Mutating a nanobody against a bacterial ribbon-helix-helix protein

The target was a bacterial ribbon-helix-helix domain-containing protein: MVATARLGAERPDKPKVSRGAPARSAIEDATRPLDRMFALCPTDPSQEYKPLRRSIRLHGHSTTLRLEKAFWTVLEELAAKQGSTLAALITRIHDHCVGTDQKNLASCLRVVCLQYIETCR

The starting nanobody, numbered sequentially like the target, was: DVQLVESGGGLVNPGGSLRLSCAASGRPISSLVMGWFRQAPGKEREFVVAIDADGNTLDAVSLEGRFTISRDNAKNTVYLQINSLRPEDTAVYYCASSDSNSFSALEDEGPDIYWGQGTLVTVSS

Here is the predicted structure of the unmutated complex.
């Protein structure tokens, strides 16, 4: 018998990956949702938080909307999946929002973005 | 392809106004998203304002509406009207266009953006 055939006792799956890899435990140590989110987010959030004002034609009237870039990105994604223009999408959301309770359109759009991300993305 | 040439830059006093022009050739601008960016010394280039083929506009709220884009399809030219100029508006101003009918492609500086050479605006103190 190969006495100490445990020469291959160095387990093949072990040695180096854990040494070269970033400390995964730092991400796991951020167990609270906000702490974990900040550990995973890009270091320059200014792009996503940047407020952008956009003119939109609704039912023949020009109006302006101010939303943070992140919401415009989501609305454009949703419009593409609907096979519609962004203006048509926003008009449809506007008409739905008026039919429920008076809210400003920007608030309705932000809520729709959250619901889309949570349930339909 | 689209060729873009900016003009109208120069030295202006604070509180003044200036209109920049961007003459396009090679394609009609009526089918493009057109926009303006600027780069101040030592800073990254930043989005200012854009206009799409339907005439809708997008602008950075931090600029307080002082920057207005317009276009003249007959002259194949886009304009930037800058009002209430401040020393921090000193920058090289770039015209840009995108084939994508999406503000995001332009505003994100996607890989298929056509750029002009820029025109310098200096606001004296």
């Amino acid at each position: 018998m190969v006495a100490t055939a445990r020469l291959g006792a160095e387990r093949p799956d072990k040695p180096k990956v854990s040494r070269g890899a970033p400390a995964r435990s730092a991400i796991e140590d951020a167990t609270r949702p906000l702490d974990r989110m900040f550990a995973l987010c890009p270091t320059d959030p200014s792009q996503e938080y940047k407020p952008l004002r956009r003119s939109i034609r609704l039912h023949g009237h020009s109006t302006t909307l101010r939303l943070e870039k992140a919401f415009w990105t989501v609305l454009e994604e949703l419009a593409a999946k609907q096979g519609s223009t962004l203006a048509a999408l926003i008009t449809r959301i506007h008409d739905h929002c008026v039919g429920t309770d008076q809210k400003n359109l920007a608030s309705c759009l932000r809520v729709v973005c959250l619901q889309y991300i949570e349930t339909c993305r | 392809d689209v060729q873009l040439v900016e003009s109208g830059g120069g030295l202006v006093n604070p509180g003044g106004s200036l209109r920049l022009s961007c003459a396009a050739s090679g394609r009609p601008i009526s089918s493009l998203v057109m926009g303006w960016f600027r780069q101040a010394p030592g800073k990254e280039r930043e989005f200012v304002v854009a206009i799409d083929a339907d005439g809708n506009t997008l602008d950075a709220v931090s600029l307080e509406g002082r920057f207005t884009i317009s276009r003249d399809n007959a002259k194949n030219t886009v304009y930037l009207q800058i009002n209430s100029l401040r020393p921090e508006d000193t920058a090289v101003y770039y015209c840009a266009s995108s084939d994508s009918n999406s503000f995001s492609a332009l505003e994100d500086e996607g890989p298929d953006i056509y750029w002009g050479q820029g025109t310098l605006v200096t606001v004296s103190s």

All structures and outcomes here were computed from predicted interfaces, not measured.

The first step made N56V and D59E in the binder's CDR2. N56 had grazed target S55, I56 and R57, while D59 held target strand residue R53 through packing, a salt bridge and a backbone hydrogen bond. The modelled interface deteriorated sharply, leaving no reliable pose. Glutamate kept the charge, so its extra length may have mattered, though N56V could also have been responsible.

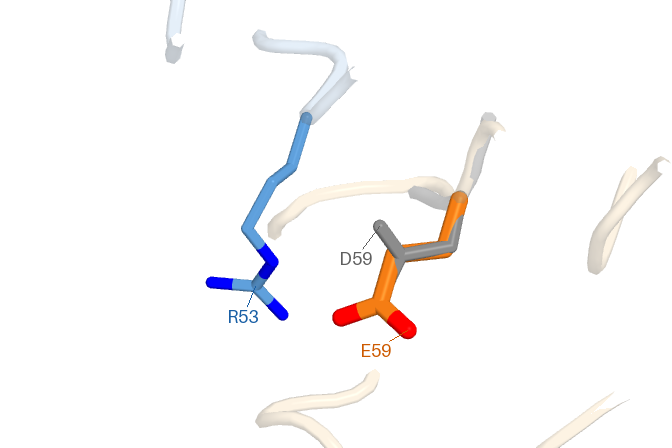
D59E overlaid on the parent pose near target R53, with the old side chain gray, the new orange and the target blue. The close-ups each come from a single predicted structure, whose polar contacts are dashed; the description keeps to bonds found in a majority of the models.

Next came binder mutations N56L, D59Q, S104H and D108E. In CDR3, S104 had hydrogen-bonded to target E76, and D108 had formed a salt bridge with target K69. The set was predicted to destabilize the complex severely, and no convincing pose emerged. Losing the charge that paired with R53 was one possible cause among several.

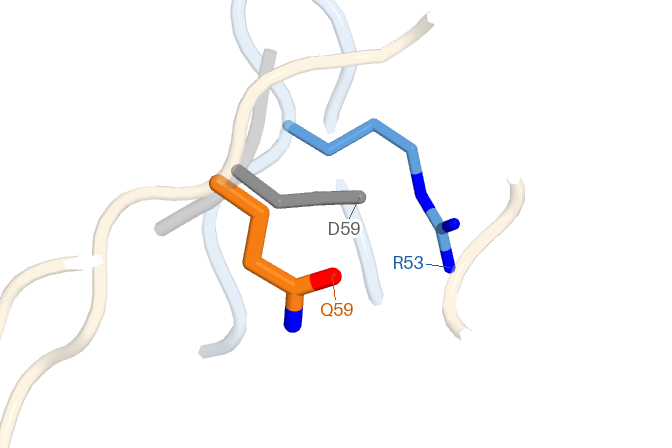
D59Q beside target R53.

The third step combined F103S and S104K, replacing the binder's ring against target R54 and its hydroxyl bonded to target E76. The modelled interface deteriorated badly, with no trustworthy placement. Lysine might have complemented E76, but the site may have needed a small residue there, or the neighbouring ring.

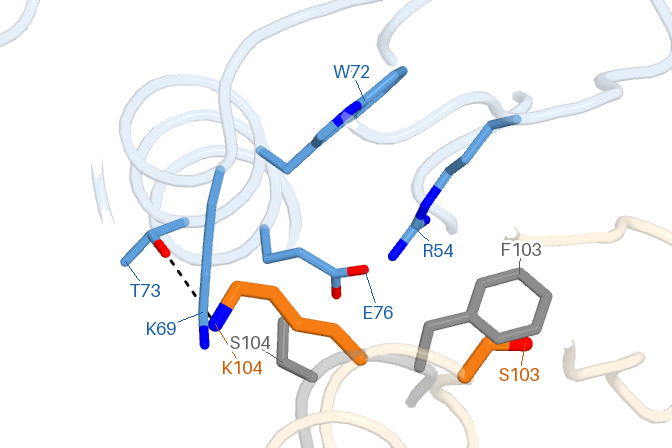
S104K and F103S with target R54, K69, W72, T73 and E76.

Step four introduced A53W, E107L, D108N and E109R. Binder E107 and D108 had formed salt bridges with target K69, against which E107 also packed; A53 and E109 had no steady contacts. Predicted stability was essentially unchanged, and the parent sequence stayed. L107 brushed target L52 and K69, N108 brushed K69, and binder E46 gained a salt bridge with target K50. The bridges to K69 appeared dispensable, perhaps because the new one compensated.

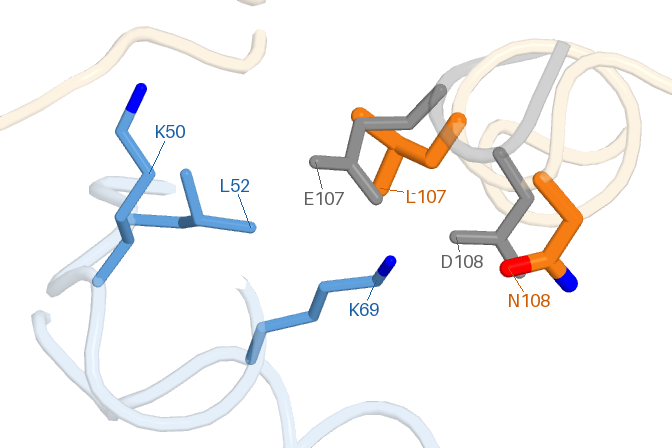
E107L and D108N with target K50, L52 and K69.

T57D, L58D, F103Y and S104H followed. Binder T57 had hydrogen-bonded to target S55 through backbone and side chain, and L58 had packed against target L52 and R54. Together the mutations were predicted to destabilize the complex greatly, and the pose became uncertain. Placing a charge against nonpolar L52 was plausibly costly, although the R54 and E76 contacts were altered too.

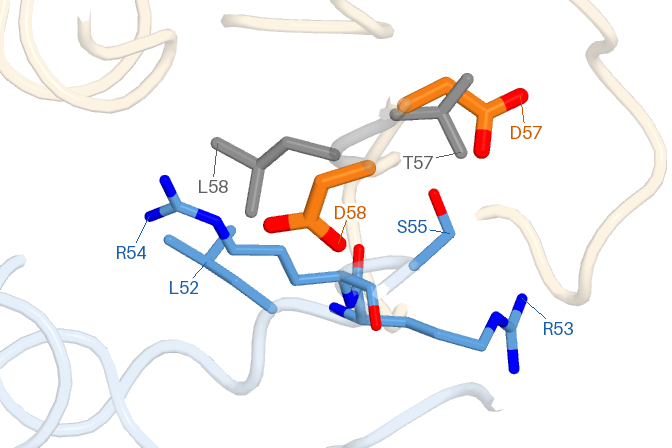
T57D and L58D overlaid on the parent pose near target L52, R53, R54 and S55.

Step six made G55S and L58V, where binder G55 had only skimmed target S55 and L58 lay against target L52 and R54. The modelled interface held about level, so neither was adopted. The new serine made no steady contact, and binder E107 stopped packing on target K69. Valine retained leucine's partners, suggesting that a smaller hydrophobic residue sufficed.

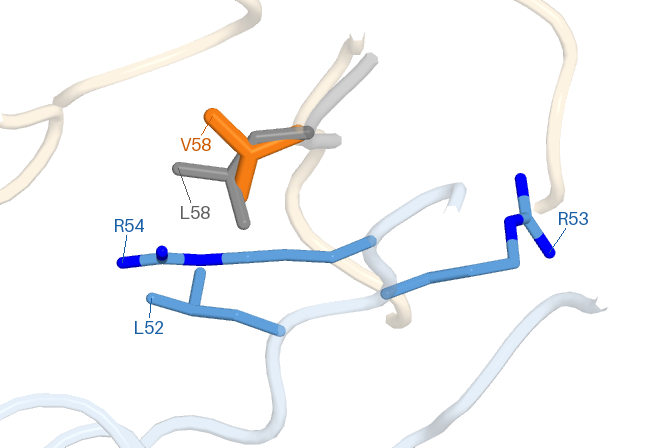
L58V with target L52, R53 and R54.

D59N, S104F and D108N then altered the binder's partners for target R53, E76 and K69, respectively. A large destabilization was predicted, without a dependable pose. Since D108N had been tolerated in step four, suspicion fell on the lost charge at 59 or the bulky ring at 104.

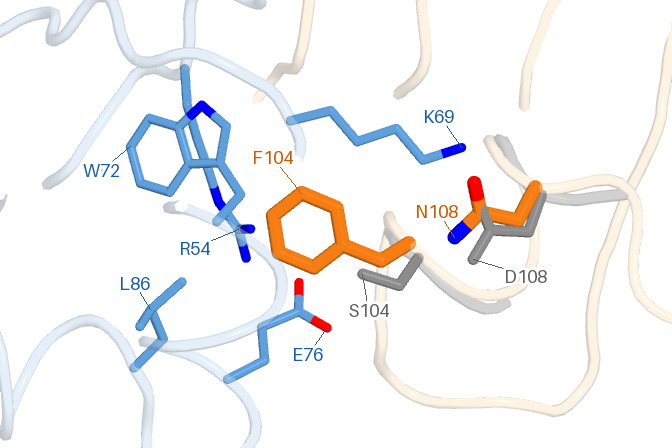
S104F and D108N overlaid on the parent pose near target R54, K69, W72, E76 and L86.

The eighth step combined G55S, D59E, F103Y and E107G, at binder positions touching target S55, R53, R54 and K69, respectively. Here the modelled interface deteriorated steeply, and the binder found no settled position. G55S had been tolerated earlier, leaving the longer acid, the added hydroxyl and the flexible glycine as likelier causes.

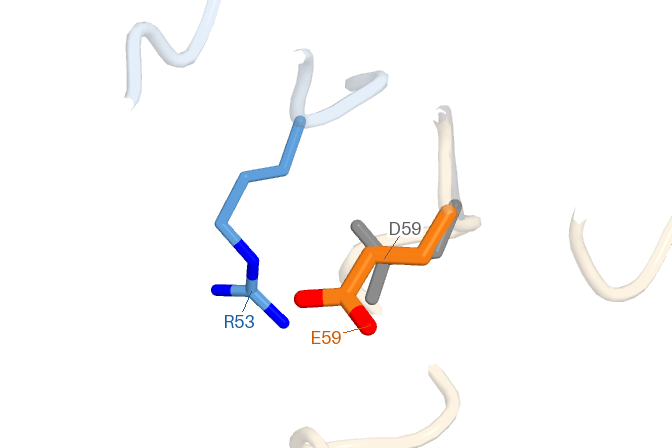
D59E overlaid on the parent pose near target R53.

In step nine, N56L, F103Y and E107R replaced the binder's light contact with target S55 to R57, its ring on R54 and one of its acids at K69. This was predicted to destabilize the complex heavily, with no credible pose. Arginine may have been repelled by K69, but both other mutations had also appeared in unfavorable sets.

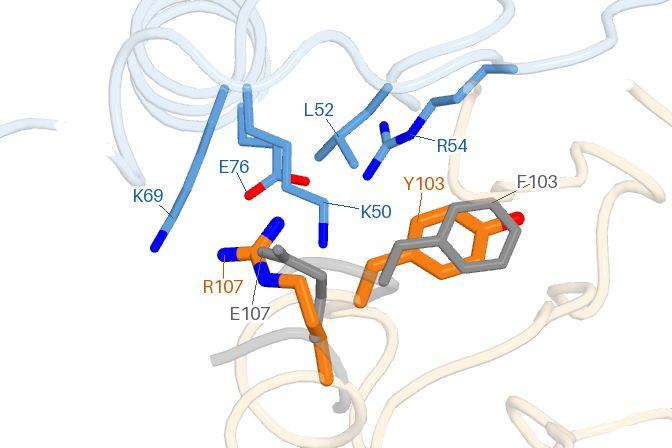
E107R and F103Y with target K50, L52, R54, K69 and E76.

Step ten made S102F, L106I and D108N in CDR3. Binder S102 had hydrogen-bonded to target E76, L106 had no steady partner, and D108 was paired with target K69. The modelled interface improved, and this became the parent sequence. F102 packed against target helix residues E76, A79 and A80, while I106 made no steady contact. N108 hydrogen-bonded to K69, and binder S104 added a backbone hydrogen bond to E76. The small alanines probably offered a nonpolar surface for the ring, although its contribution was not isolated.

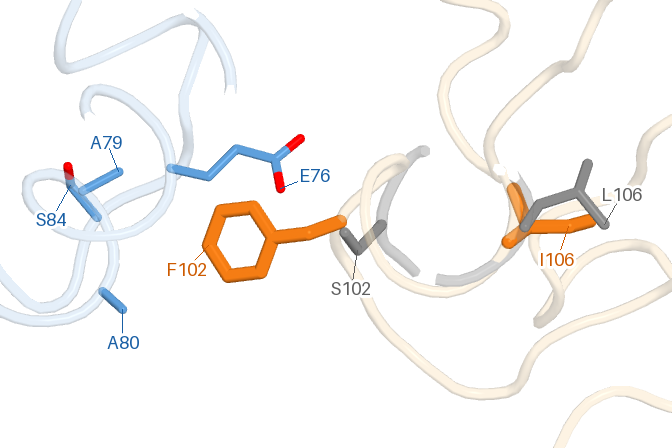
S102F and L106I with target E76, A79, A80 and S84.

T57I and F102L were tried on this parent, removing the binder's hydroxyl at target S55 and its ring on the target helix. The modelled interface deteriorated greatly, and no pose could be trusted. Serine had supported a pose at 102, so losing the ring alone seemed an incomplete explanation; isoleucine may have fitted poorly beside the strand.

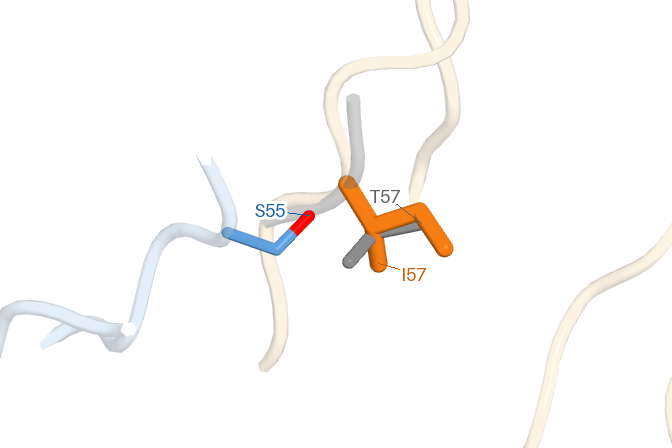
T57I overlaid on the parent pose near target S55.

Step twelve paired D59N with F102K, changing the binder's acid at target R53 and its ring on target E76, A79 and A80. The pair was predicted to destabilize the complex strongly, leaving its arrangement unresolved. Asparagine kept roughly aspartate's shape without its charge, while lysine brought a charge toward the alanines; either could have been costly.

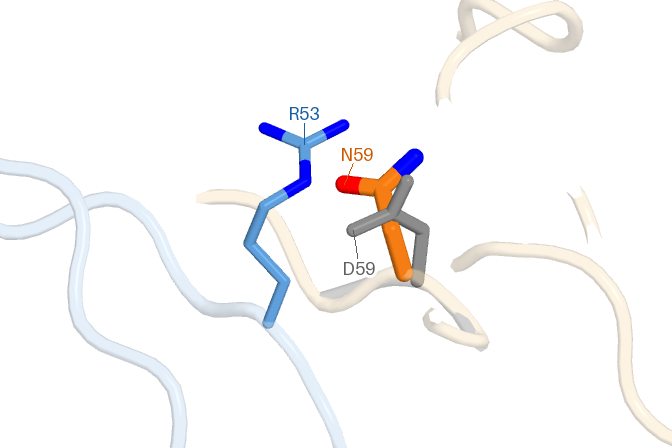
D59N beside target R53.

Then came V33T in CDR1 and A105P in CDR3, at binder positions with no steady target contact. The mutations were predicted to stabilize the complex, and both entered the parent sequence. Neither new residue gained a steady partner, so contacts did not explain the result. Proline may have stiffened CDR3 in a useful shape.

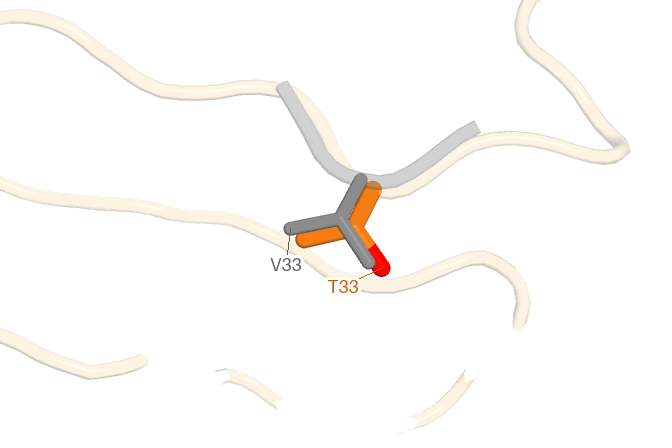
V33T, with no target residue close enough to be drawn.

Step fourteen made D52N, N56D, E107L and D112G. Binder D52 and D112 lacked steady contacts, N56 grazed target S55 to R57, and E107 packed on target L52 and K69, forming a salt bridge with the latter. The modelled interface improved substantially, and all four were carried forward.

The pose shifted. Binder D56 formed a salt bridge with target R54, which N52 brushed, and L107 kept the packing on L52 and K69. Binder E46 gained a hydrogen bond to target Q47 and a salt bridge with K50, and binder L58 reached target W72, while T57 lost its hydrogen bonds to target S55. Pairing an acid with R54 and setting leucine against L52 plausibly helped, but no single mutation could be credited.

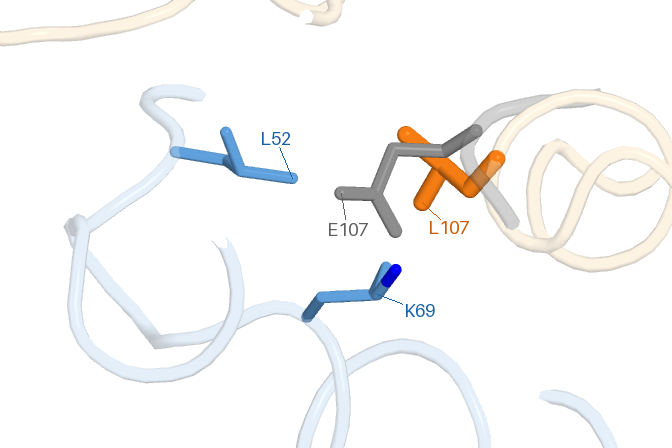
E107L with target L52 and K69, the old binder overlaid on the new pose.

D59K and Y114S followed. Binder D59 still gripped target R53, whereas Y114 had no steady partner. Predicted stability fell drastically, and no clear pose remained. Repulsion between lysine and R53 was the likeliest reason, though Y114 might have supported the binder's loop.

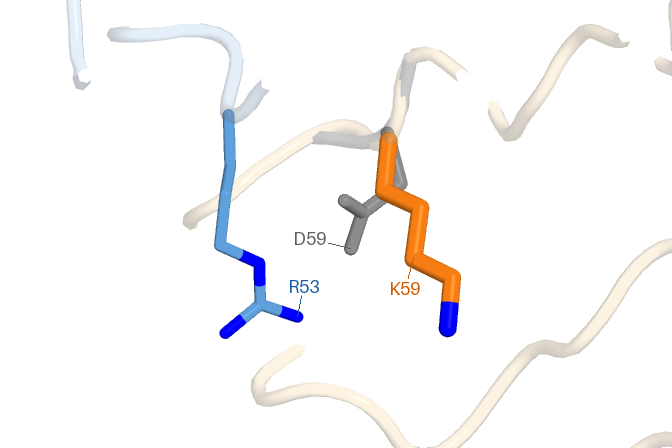
D59K overlaid on the parent pose near target R53.

Step sixteen made T57I, D59P, S104R and E109V. Binder T57 now only skimmed target R53 to S55, D59 held R53, S104 packed on target T73 and hydrogen-bonded to E76, and E109 had no steady contact. The modelled interface deteriorated severely, without a reliable pose. Proline lacked both the charge and the backbone NH available for pairing with the strand, and arginine may have crowded the helix.

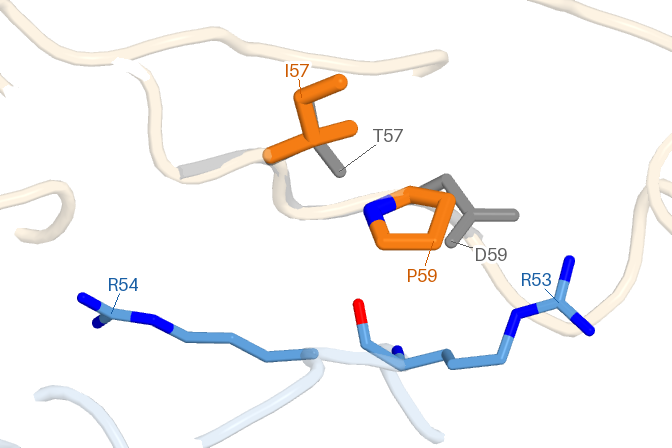
D59P and T57I overlaid on the parent pose near target R53 and R54.

The best design came from step fourteen. It carried V33T, D52N, N56D, S102F, A105P, L106I, E107L, D108N and D112G, and its confidently modelled interface was greatly improved over the start: DVQLVESGGGLVNPGGSLRLSCAASGRPISSLTMGWFRQAPGKEREFVVAINADGDTLDAVSLEGRFTISRDNAKNTVYLQINSLRPEDTAVYYCASSDSNFFSPILNEGPGIYWGQGTLVTVSS

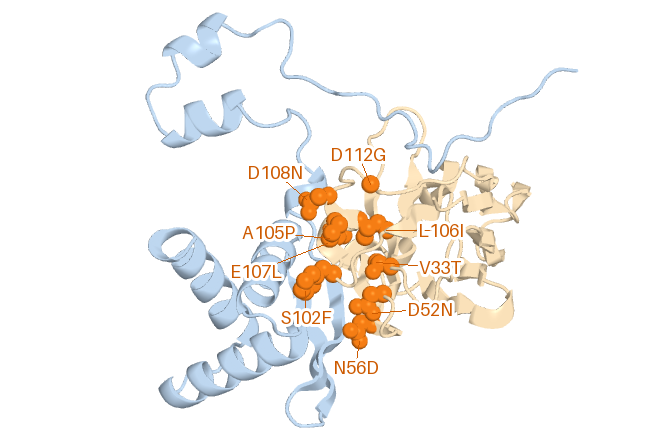
The final complex, with the target pale blue, the binder pale orange and the mutated side chains as orange spheres.

Along the target's strand, the predictions favored aspartates at binder 59 and 56 for R53 and R54, backbone pairing from binder D59 and V61 to R53 and P51, and a hydrophobic residue at 58 against L52. Binder F103 packed on target R54, framework F47 on L52, and framework E46 engaged Q47 and K50. On the target's helix, they favored phenylalanine at binder 102 over A79 and A80, a small serine at 104 bonding to E76, and neutral residues at 107 and 108, with leucine against L52 and K69 and asparagine bonding to T73.

Every variant that replaced binder T57, D59, F103 or S104 was predicted to be much worse, as were those with a hydrophobic residue at 56, a charge at 58, leucine or lysine at 102, or glycine or arginine at 107. These mutations always came with others, so the predictions argued for avoiding them without establishing what each cost alone.